# Designing a nanobody against a peptidase S24/S26 domain

The target is a peptidase S24/S26A/S26B/S26C domain-containing protein from Eubacteriales. The binding site spans its N-terminal loop, the following helix and several nearby strands.

Target sequence: MCEVKKIKAAEMFPAVKEILGDGGRVWITVTGMSMYPFLREDEDCVELSPARIDTIKRGDIVLIQRVTGEYILHRVLRKEKDCFYIIGDAQRRIEGPLRAGQLIAAVTAVKRSNCRFACRNKLWKLLVAVWMNIIPLRRVIIKGLRFAARIRRAVVKPA

Starting nanobody: QVQLVESGGGLVQTGGSLRLSCAASGRDIDEYLMGWFRQAPGKEREFVSSIYWSSVRTFYANSVKGRFTISRDNAKNTVYLQMNSLKAEDTAVYYCAAIQLSLDYGPFTARVKYWGQGTQVTVSS

The two are predicted to dock like this:
Amino acid sequence: MCEVKKIKAAEMFPAVKEILGDGGRVWITVTGMSMYPFLREDEDCVELSPARIDTIKRGDIVLIQRVTGEYILHRVLRKEKDCFYIIGDAQRRIEGPLRAGQLIAAVTAVKRSNCRFACRNKLWKLLVAVWMNIIPLRRVIIKGLRFAARIRRAVVKPA
Amino acid sequence: QVQLVESGGGLVQTGGSLRLSCAASGRDIDEYLMGWFRQAPGKEREFVSSIYWSSVRTFYANSVKGRFTISRDNAKNTVYLQMNSLKAEDTAVYYCAAIQLSLDYGPFTARVKYWGQGTQVTVSS
Repeated sequence: MCEVKKIKAAEMFPAVKEILGDGGRVWITVTGMSMYPFLREDEDCVELSPARIDTIKRGDIVLIQRVTGEYILHRVLRKEKDCFYIIGDAQRRIEGPLRAGQLIAAVTAVKRSNCRFACRNKLWKLLVAVWMNIIPLRRVIIKGLRFAARIRRAVVKPA
Repeated sequence: QVQLVESGGGLVQTGGSLRLSCAASGRDIDEYLMGWFRQAPGKEREFVSSIYWSSVRTFYANSVKGRFTISRDNAKNTVYLQMNSLKAEDTAVYYCAAIQLSLDYGPFTARVKYWGQGTQVTVSS
């Protein structure tokens, strides 16, 4: 019955970083709520692709490694000469400056409900652009989205 | 959704070689890390080797390093495990696995989402 175990990747395969360093791409499932509503925990998968600081842009979702070792999947807010800043979609706190060495990957595709789409999709980019320009309103919008989800679940009753 | 079918198991003498195959079918199989696990009688299932569809990078349990080689053929959606210099302790049921990666609170973690039926490998002395 315990055929499925959560295992740290470092014990079995040392490296999403190595795959990306060789020019490969890798899919991961989304965990955590910091990229809500654009990425949803346990529902979405994302494709990670190699990335460099000179090719990432405002609105891109990137994977970075903090100096303390944590991997964080957040959206690029802005770039400066030798650094960049990120923010989670469900957050208002900016993280940075981050250096080129902390940039691990960019998200190039998302899968939701068995449908894949590229992050260059125009509707996706439009929604991202709006979201990035309304940071002060995020709390209200997220509360509204979560309230609507609660109502929808209350309407759907188990038999 | 994803089906995994192993083949190539059997009886082999100590020091011999055997090649296992795992044919994958279904939707979006390129999203999974592919791997081999094995389970000896009375023991827990243990990791053997893994490979990703977009990379030549491979990973091995310490007990099989230098003896086993994992490989893939993306055109056939097939993963192979070449087992050389087989020992009695390699006797087990070998399972192909499709593994999901996730970013769990910082470190990457892994969970097997699909298992194959298993193929028996028996190494006799």

Every structure and every effect on binding described here is computed, not measured. Numbering runs sequentially along each chain, without an antibody scheme. All substitutions are in the binder, and each trial is compared with the current lead, initially the starting nanobody.

## Trial 1

What does I99Q/L101T do in CDR3? Predicted binding is sharply reduced. In the current lead, I99 grazes target M12, while L101 rests against target F13 and hydrogen-bonds through its backbone to target T29. The variant has no reliable pose. Two polar replacements may suit this hydrophobic patch poorly, though their effects cannot be separated.

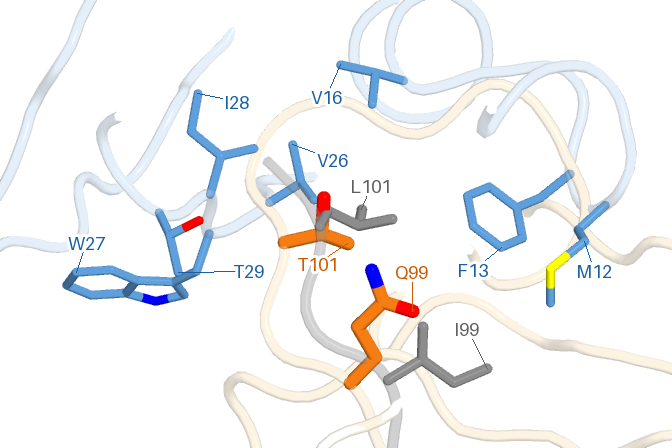
L101T and I99Q near target M12, F13 and T29, with the variant laid onto the earlier pose (old side chains gray, new orange, target blue). In every panel, a dashed line is a polar contact in that particular model; the description keeps to bonds found in a majority of the models.

## Trial 2

How does I99M/F108H fare in CDR3? Predicted binding is essentially unchanged, so the current lead stays. M99 only brushes target M12, as isoleucine does. F108 packs against target V16 and I28, whereas the smaller, more polar H108 merely grazes target I7 and A9. New packing by binder L103 and D104 may compensate.

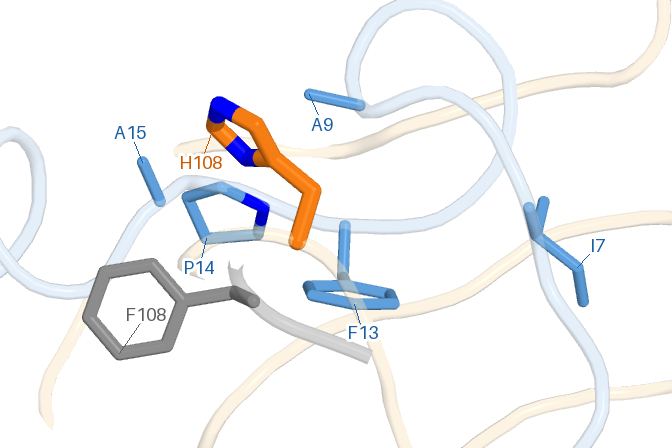
F108H near target I7, A9 and F13, with the old binder laid onto the new pose.

## Trial 3

What happens with I99F/F108W? The pair is predicted to boost binding and becomes the current lead. F99 turns a glancing touch on target M12 into real packing. W108 keeps the phenylalanine's contacts with target V16 and I28 and adds F13 and L63. Larger aromatics probably fill this hydrophobic surface better, although neither is tested alone.

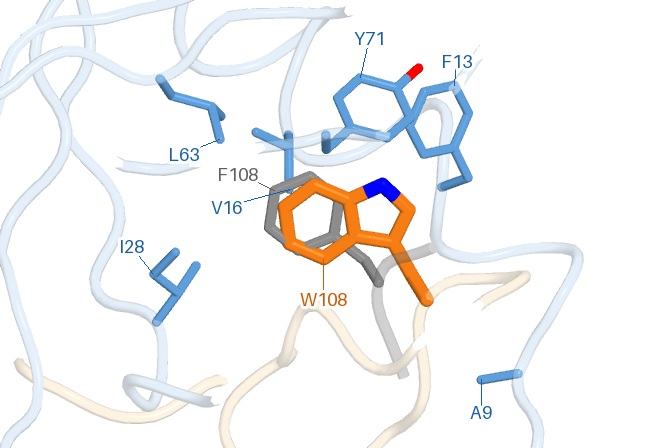
F108W among target F13, V16, I28 and L63.

## Trial 4

What is the effect of E31D/A110K? The design ranks far worse and yields no dependable pose. In the current lead, CDR1 residue E31 packs on target W27 and forms salt bridges with target K111 and R116. CDR3 residue A110 makes a backbone hydrogen bond with target I7. Aspartate may fall short of its partners, or lysine may be unwelcome beside the target's lysine-rich N-terminal loop.

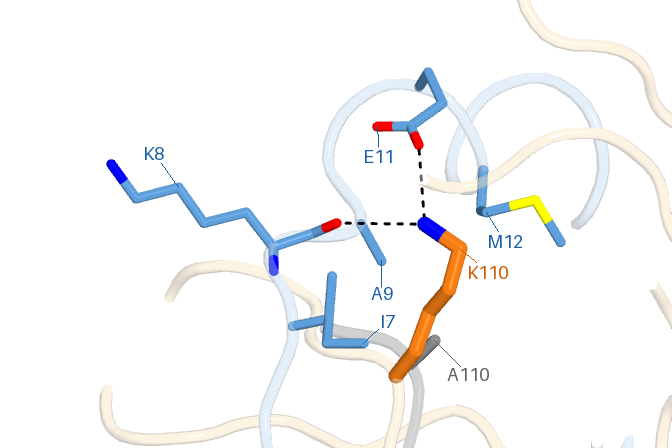
A110K near target I7, K8, A9 and M12.

## Trial 5

How does L103P/A110L compare in CDR3? It ranks about level and is not kept. L103 touches target Y71 and hydrogen-bonds through its backbone to target T31, while P103 packs on target I28 and Y71 without that bond. L110 trades alanine's backbone bond to target I7 for packing on target A9. Position 110 thus appears to have room for a larger, uncharged side chain.

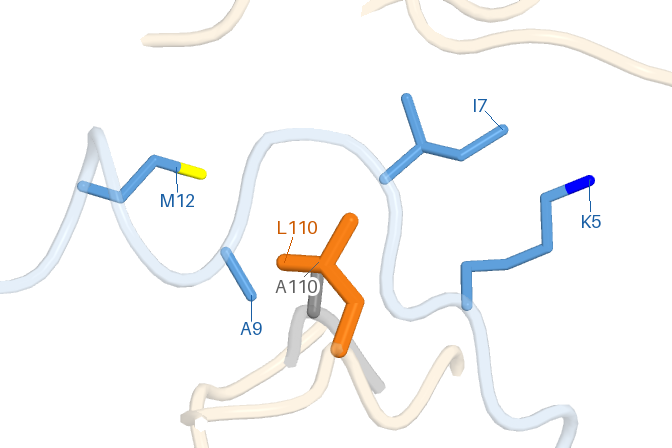
A110L near target I7, A9 and M12.

## Trial 6

What does S54T/K113D do? The predicted effect is strongly negative, and no trustworthy pose emerges. S54 in CDR2 hardly reaches target R25, but K113 in CDR3 packs on target V4 and hydrogen-bonds to target T29. Replacing that long, positive side chain with a short, negative one is the likelier cause, although threonine may contribute.

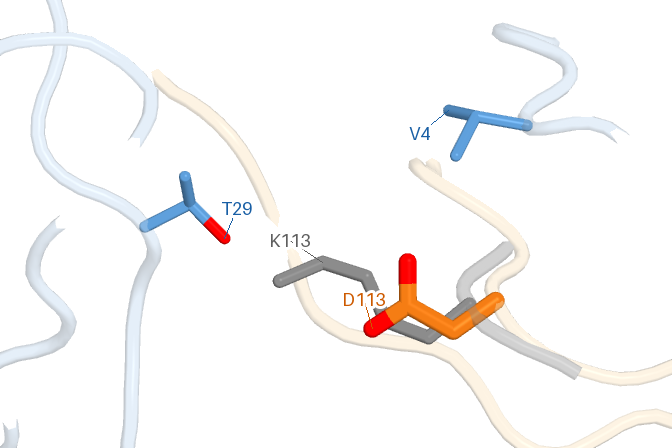
K113D beside target V4 and T29.

## Trial 7

What comes of S55Y/S102Q? Predicted binding is about the same, and neither substitution carries forward. Where S55 in CDR2 grazes target I19, tyrosine packs on target I19, D22 and G24 and hydrogen-bonds to the G24 backbone. In CDR3, Q102 adds target T31 to serine's contact with T29. Lost packing on target M12 and V16 elsewhere may cancel these gains.

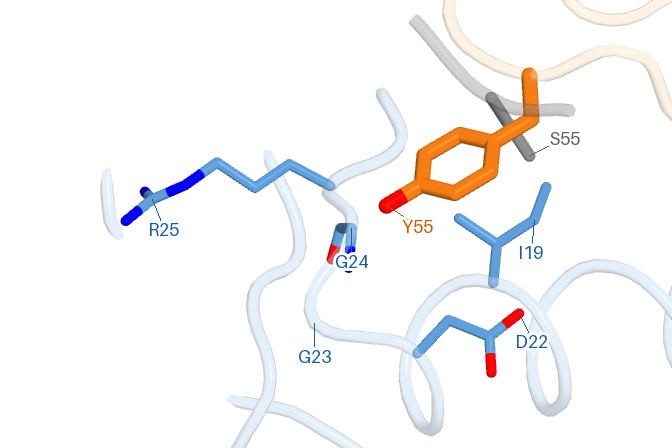
S55Y beside target I19, D22 and G24.

## Trial 8

How does D28Y/A110V perform? The predicted effect is neutral, leaving the current lead in place. In CDR1, Y28 replaces aspartate's salt bridges to target K111 and R116 with packing on both and on target N114. V110 contacts target M12 in place of alanine's backbone bond to target I7. Packing may be able to stand in for charge pairing at position 28.

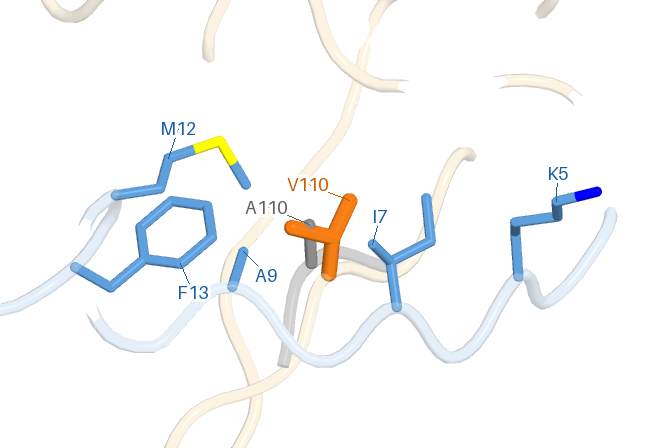
A110V near target I7, M12 and F13.

## Trial 9

What happens with L101R/K113S in CDR3? The pair is predicted to diminish binding severely, with no credible pose. In the current lead, L101 packs on target M12 and pairs its backbone with target T29, which K113 also hydrogen-bonds. Arginine would bring charge to a hydrophobic patch, and serine may be too short to replace lysine. Both positions also feature in earlier large drops, always with a second substitution.

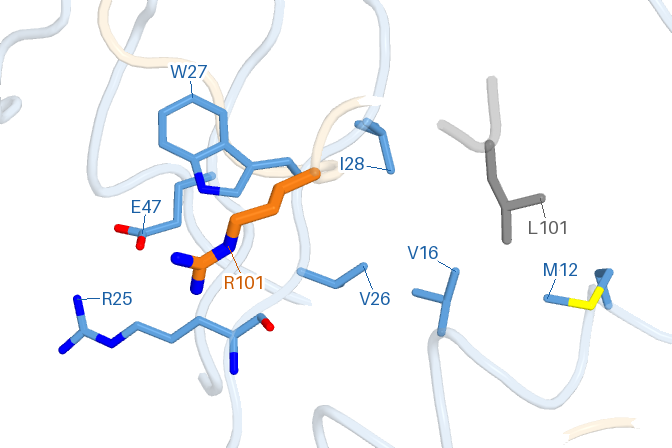
L101R near target M12, V16 and I28, with the variant laid onto the earlier pose.

## Trial 10

What does S55A/F59V do in CDR2? Predicted binding is reduced. A55 skims target I19 much as serine does. F59 lies against M12 and A15 on the target helix, but the smaller valine reaches only M12. Binder W108 also loses target V16. Thinner coverage of the helix is a plausible explanation.

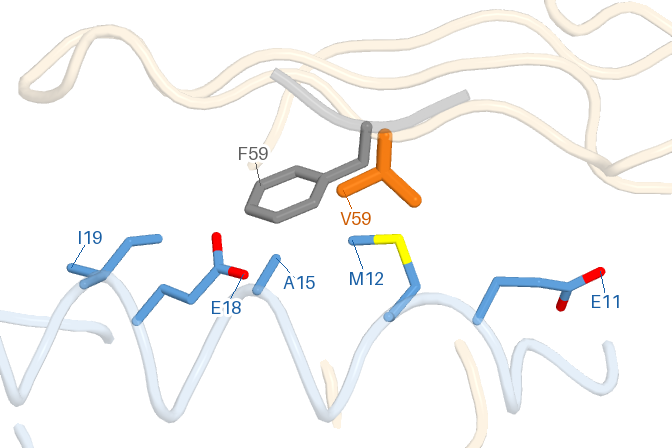
F59V near target M12 and A15.

## Trial 11

How does S55G/F59H fare? It ranks worse than the current lead. G55 gives up serine's faint touch on target I19, while H59 retains phenylalanine's contacts with target M12 and A15. The contacts alone explain little. Histidine may be too polar for this surface, or glycine may loosen CDR2.

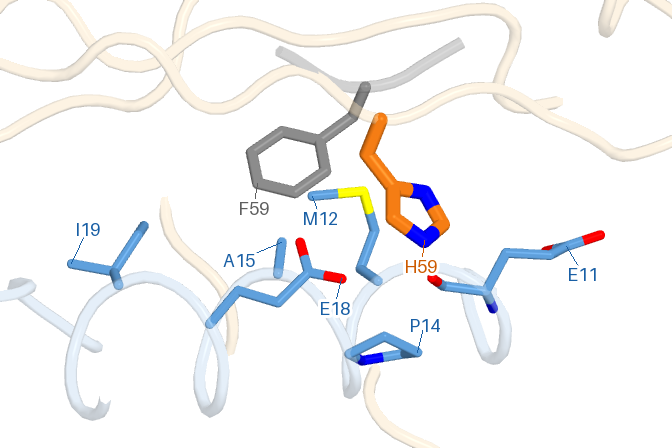
F59H near target M12 and A15.

## Trial 12

What is the effect of R27G/V112I? The predicted effect is negative. In CDR1, glycine removes R27's marginal contact with target N114. In CDR3, I112 keeps valine's backbone bond to target K5 and adds packing there. Binder D28, however, loses its salt bridges, and binder E31 no longer packs on target R116. Glycine may unsettle CDR1, with no new packing there like that of Y28 in trial 8.

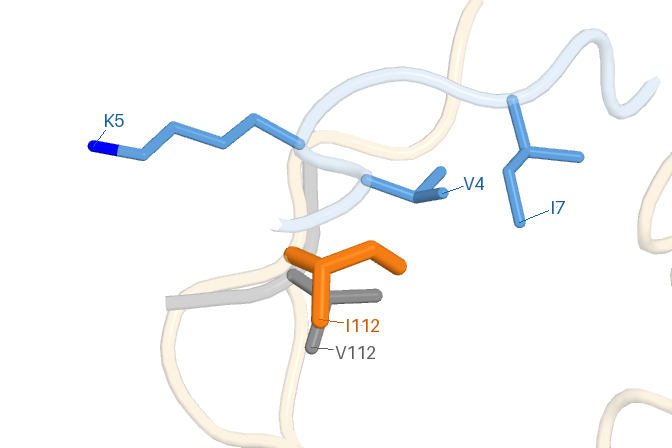
V112I beside target V4, K5 and I7.

## Trial 13

What comes of Q100I/A110R in CDR3? Predicted binding falls steeply, and the pose is unresolved. Q100 packs on target I28 and C45 and hydrogen-bonds to target T29, which an isoleucine side chain cannot do. Arginine replaces A110, the backbone partner of target I7. Lysine here also accompanies a large drop, while leucine and valine are tolerated, suggesting that a long, positive side chain fits poorly.

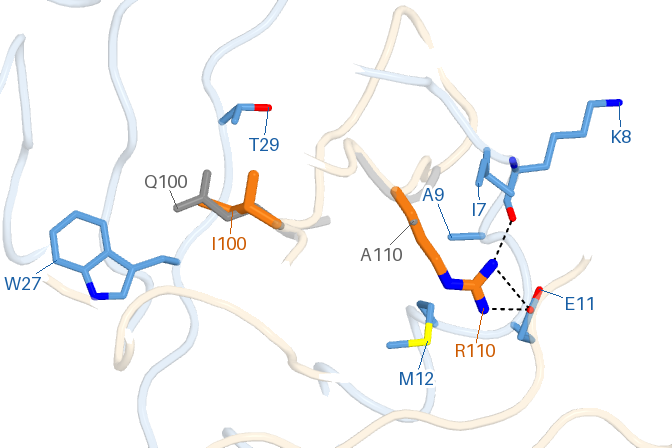
A110R and Q100I with target I7, K8, M12 and T29.

## Trial 14

How does Y52F/R57Q perform in CDR2? Predicted binding is improved, making this the current lead. F52 keeps tyrosine's packing on target I19 but loses target V26 and the hydrogen bond to the W27 backbone. Q57 gives up arginine's salt bridge with target D22, instead packing on target A15 and hydrogen-bonding to target E18. The pose shifts, and binder S55 and F59 gain packing on the helix, so the benefit may come from better overall seating.

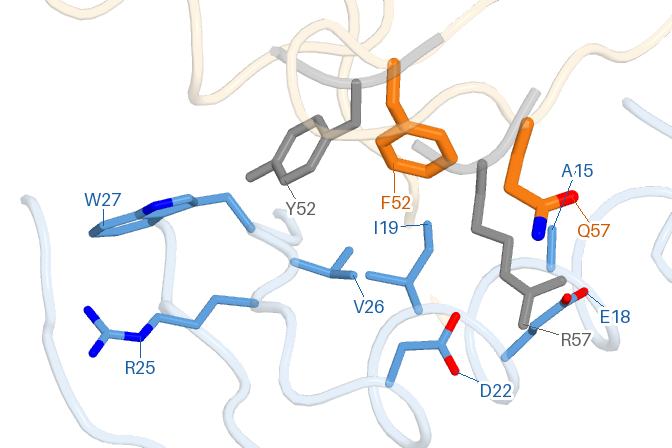
R57Q and Y52F near target A15, E18, I19 and D22.

## Trial 15

What does D104H/R111I do in CDR3? It is predicted to diminish binding. Like aspartate, H104 hydrogen-bonds to target T31, though through its backbone. I111 preserves arginine's packing on target V4 and T29 but cannot form its salt bridge with target D42. That missing charge pair is a plausible cause, though the substitutions are not separated.

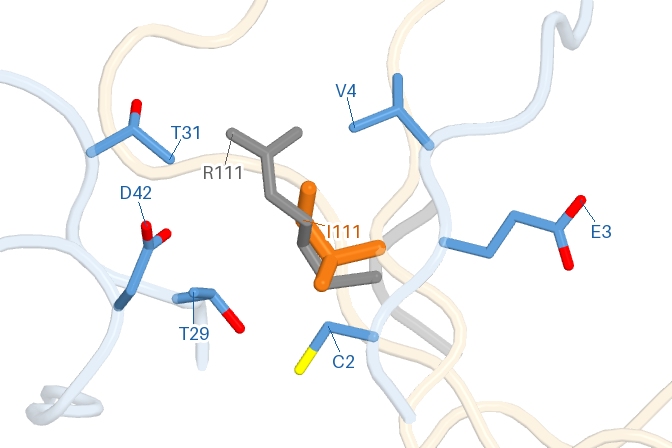
R111I near target V4, T29 and D42.

## Trial 16

What happens with L103P/P107T in CDR3? The design ranks better and becomes the current lead. P103 exchanges leucine's packing on target I28, L63 and Y71 for a backbone hydrogen bond to target T31. P107 grazes target I7, while T107 grazes target A10 and Y71. Binder F52 and F99 gain packing on target V16 and M12, respectively. Moving the proline may reshape the loop favorably, but L103P is part of a neutral pair in trial 5, so it cannot take sole credit.

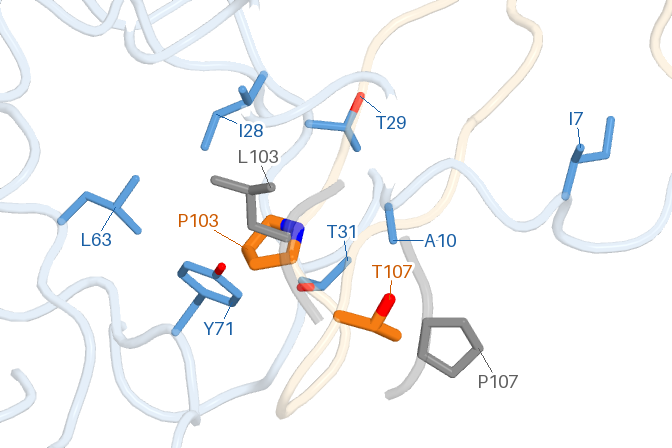
L103P and P107T near target A10, T31 and Y71.

## The final design

The best design carries Y52F/R57Q/I99F/L103P/P107T/F108W. It ranks far better than the start, with a confidently predicted interface.

Final sequence: QVQLVESGGGLVQTGGSLRLSCAASGRDIDEYLMGWFRQAPGKEREFVSSIFWSSVQTFYANSVKGRFTISRDNAKNTVYLQMNSLKAEDTAVYYCAAFQLSPDYGTWTARVKYWGQGTQVTVSS

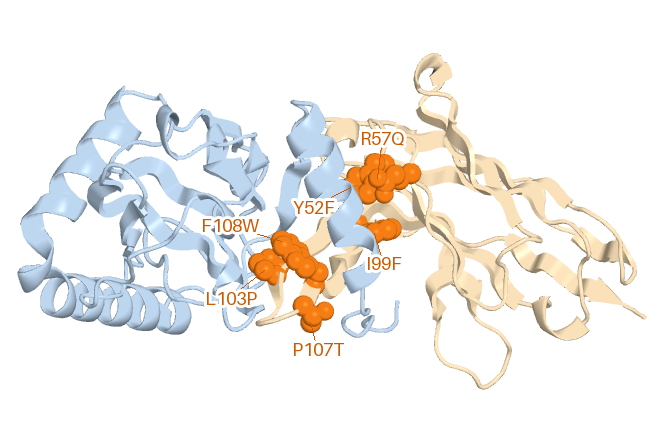
The final complex, with the target pale blue, the binder pale orange and side chains that differ from the start as orange spheres.

## What this target wants from a binder

The predictions favor a hydrophobic core, with tryptophan at binder position 108 against target F13, I28, L63 and Y71, and binder F99 and L101 against target M12. Along the target helix, they favor phenylalanine at binder positions 52 and 59 and a hydrogen-bonding glutamine at 57.

Polar contacts frame this core. Binder Q100, L101 and K113 hydrogen-bond to target T29, while the backbones of binder P103, Y105 and A110 engage target T31, Y71 and I7, respectively. Acidic binder residues 28, 30 and 31 meet the basic patch of target K111 and R116, and binder R111 pairs with target D42.

The predictions argue against polar or charged side chains at binder position 101, positive ones at 110, smaller ones at 59 and glycine at 27. They also discourage shortening binder E31 or K113 and replacing Q100 or R111 with isoleucine. Because every trial pairs two substitutions, each single-position preference remains an inference.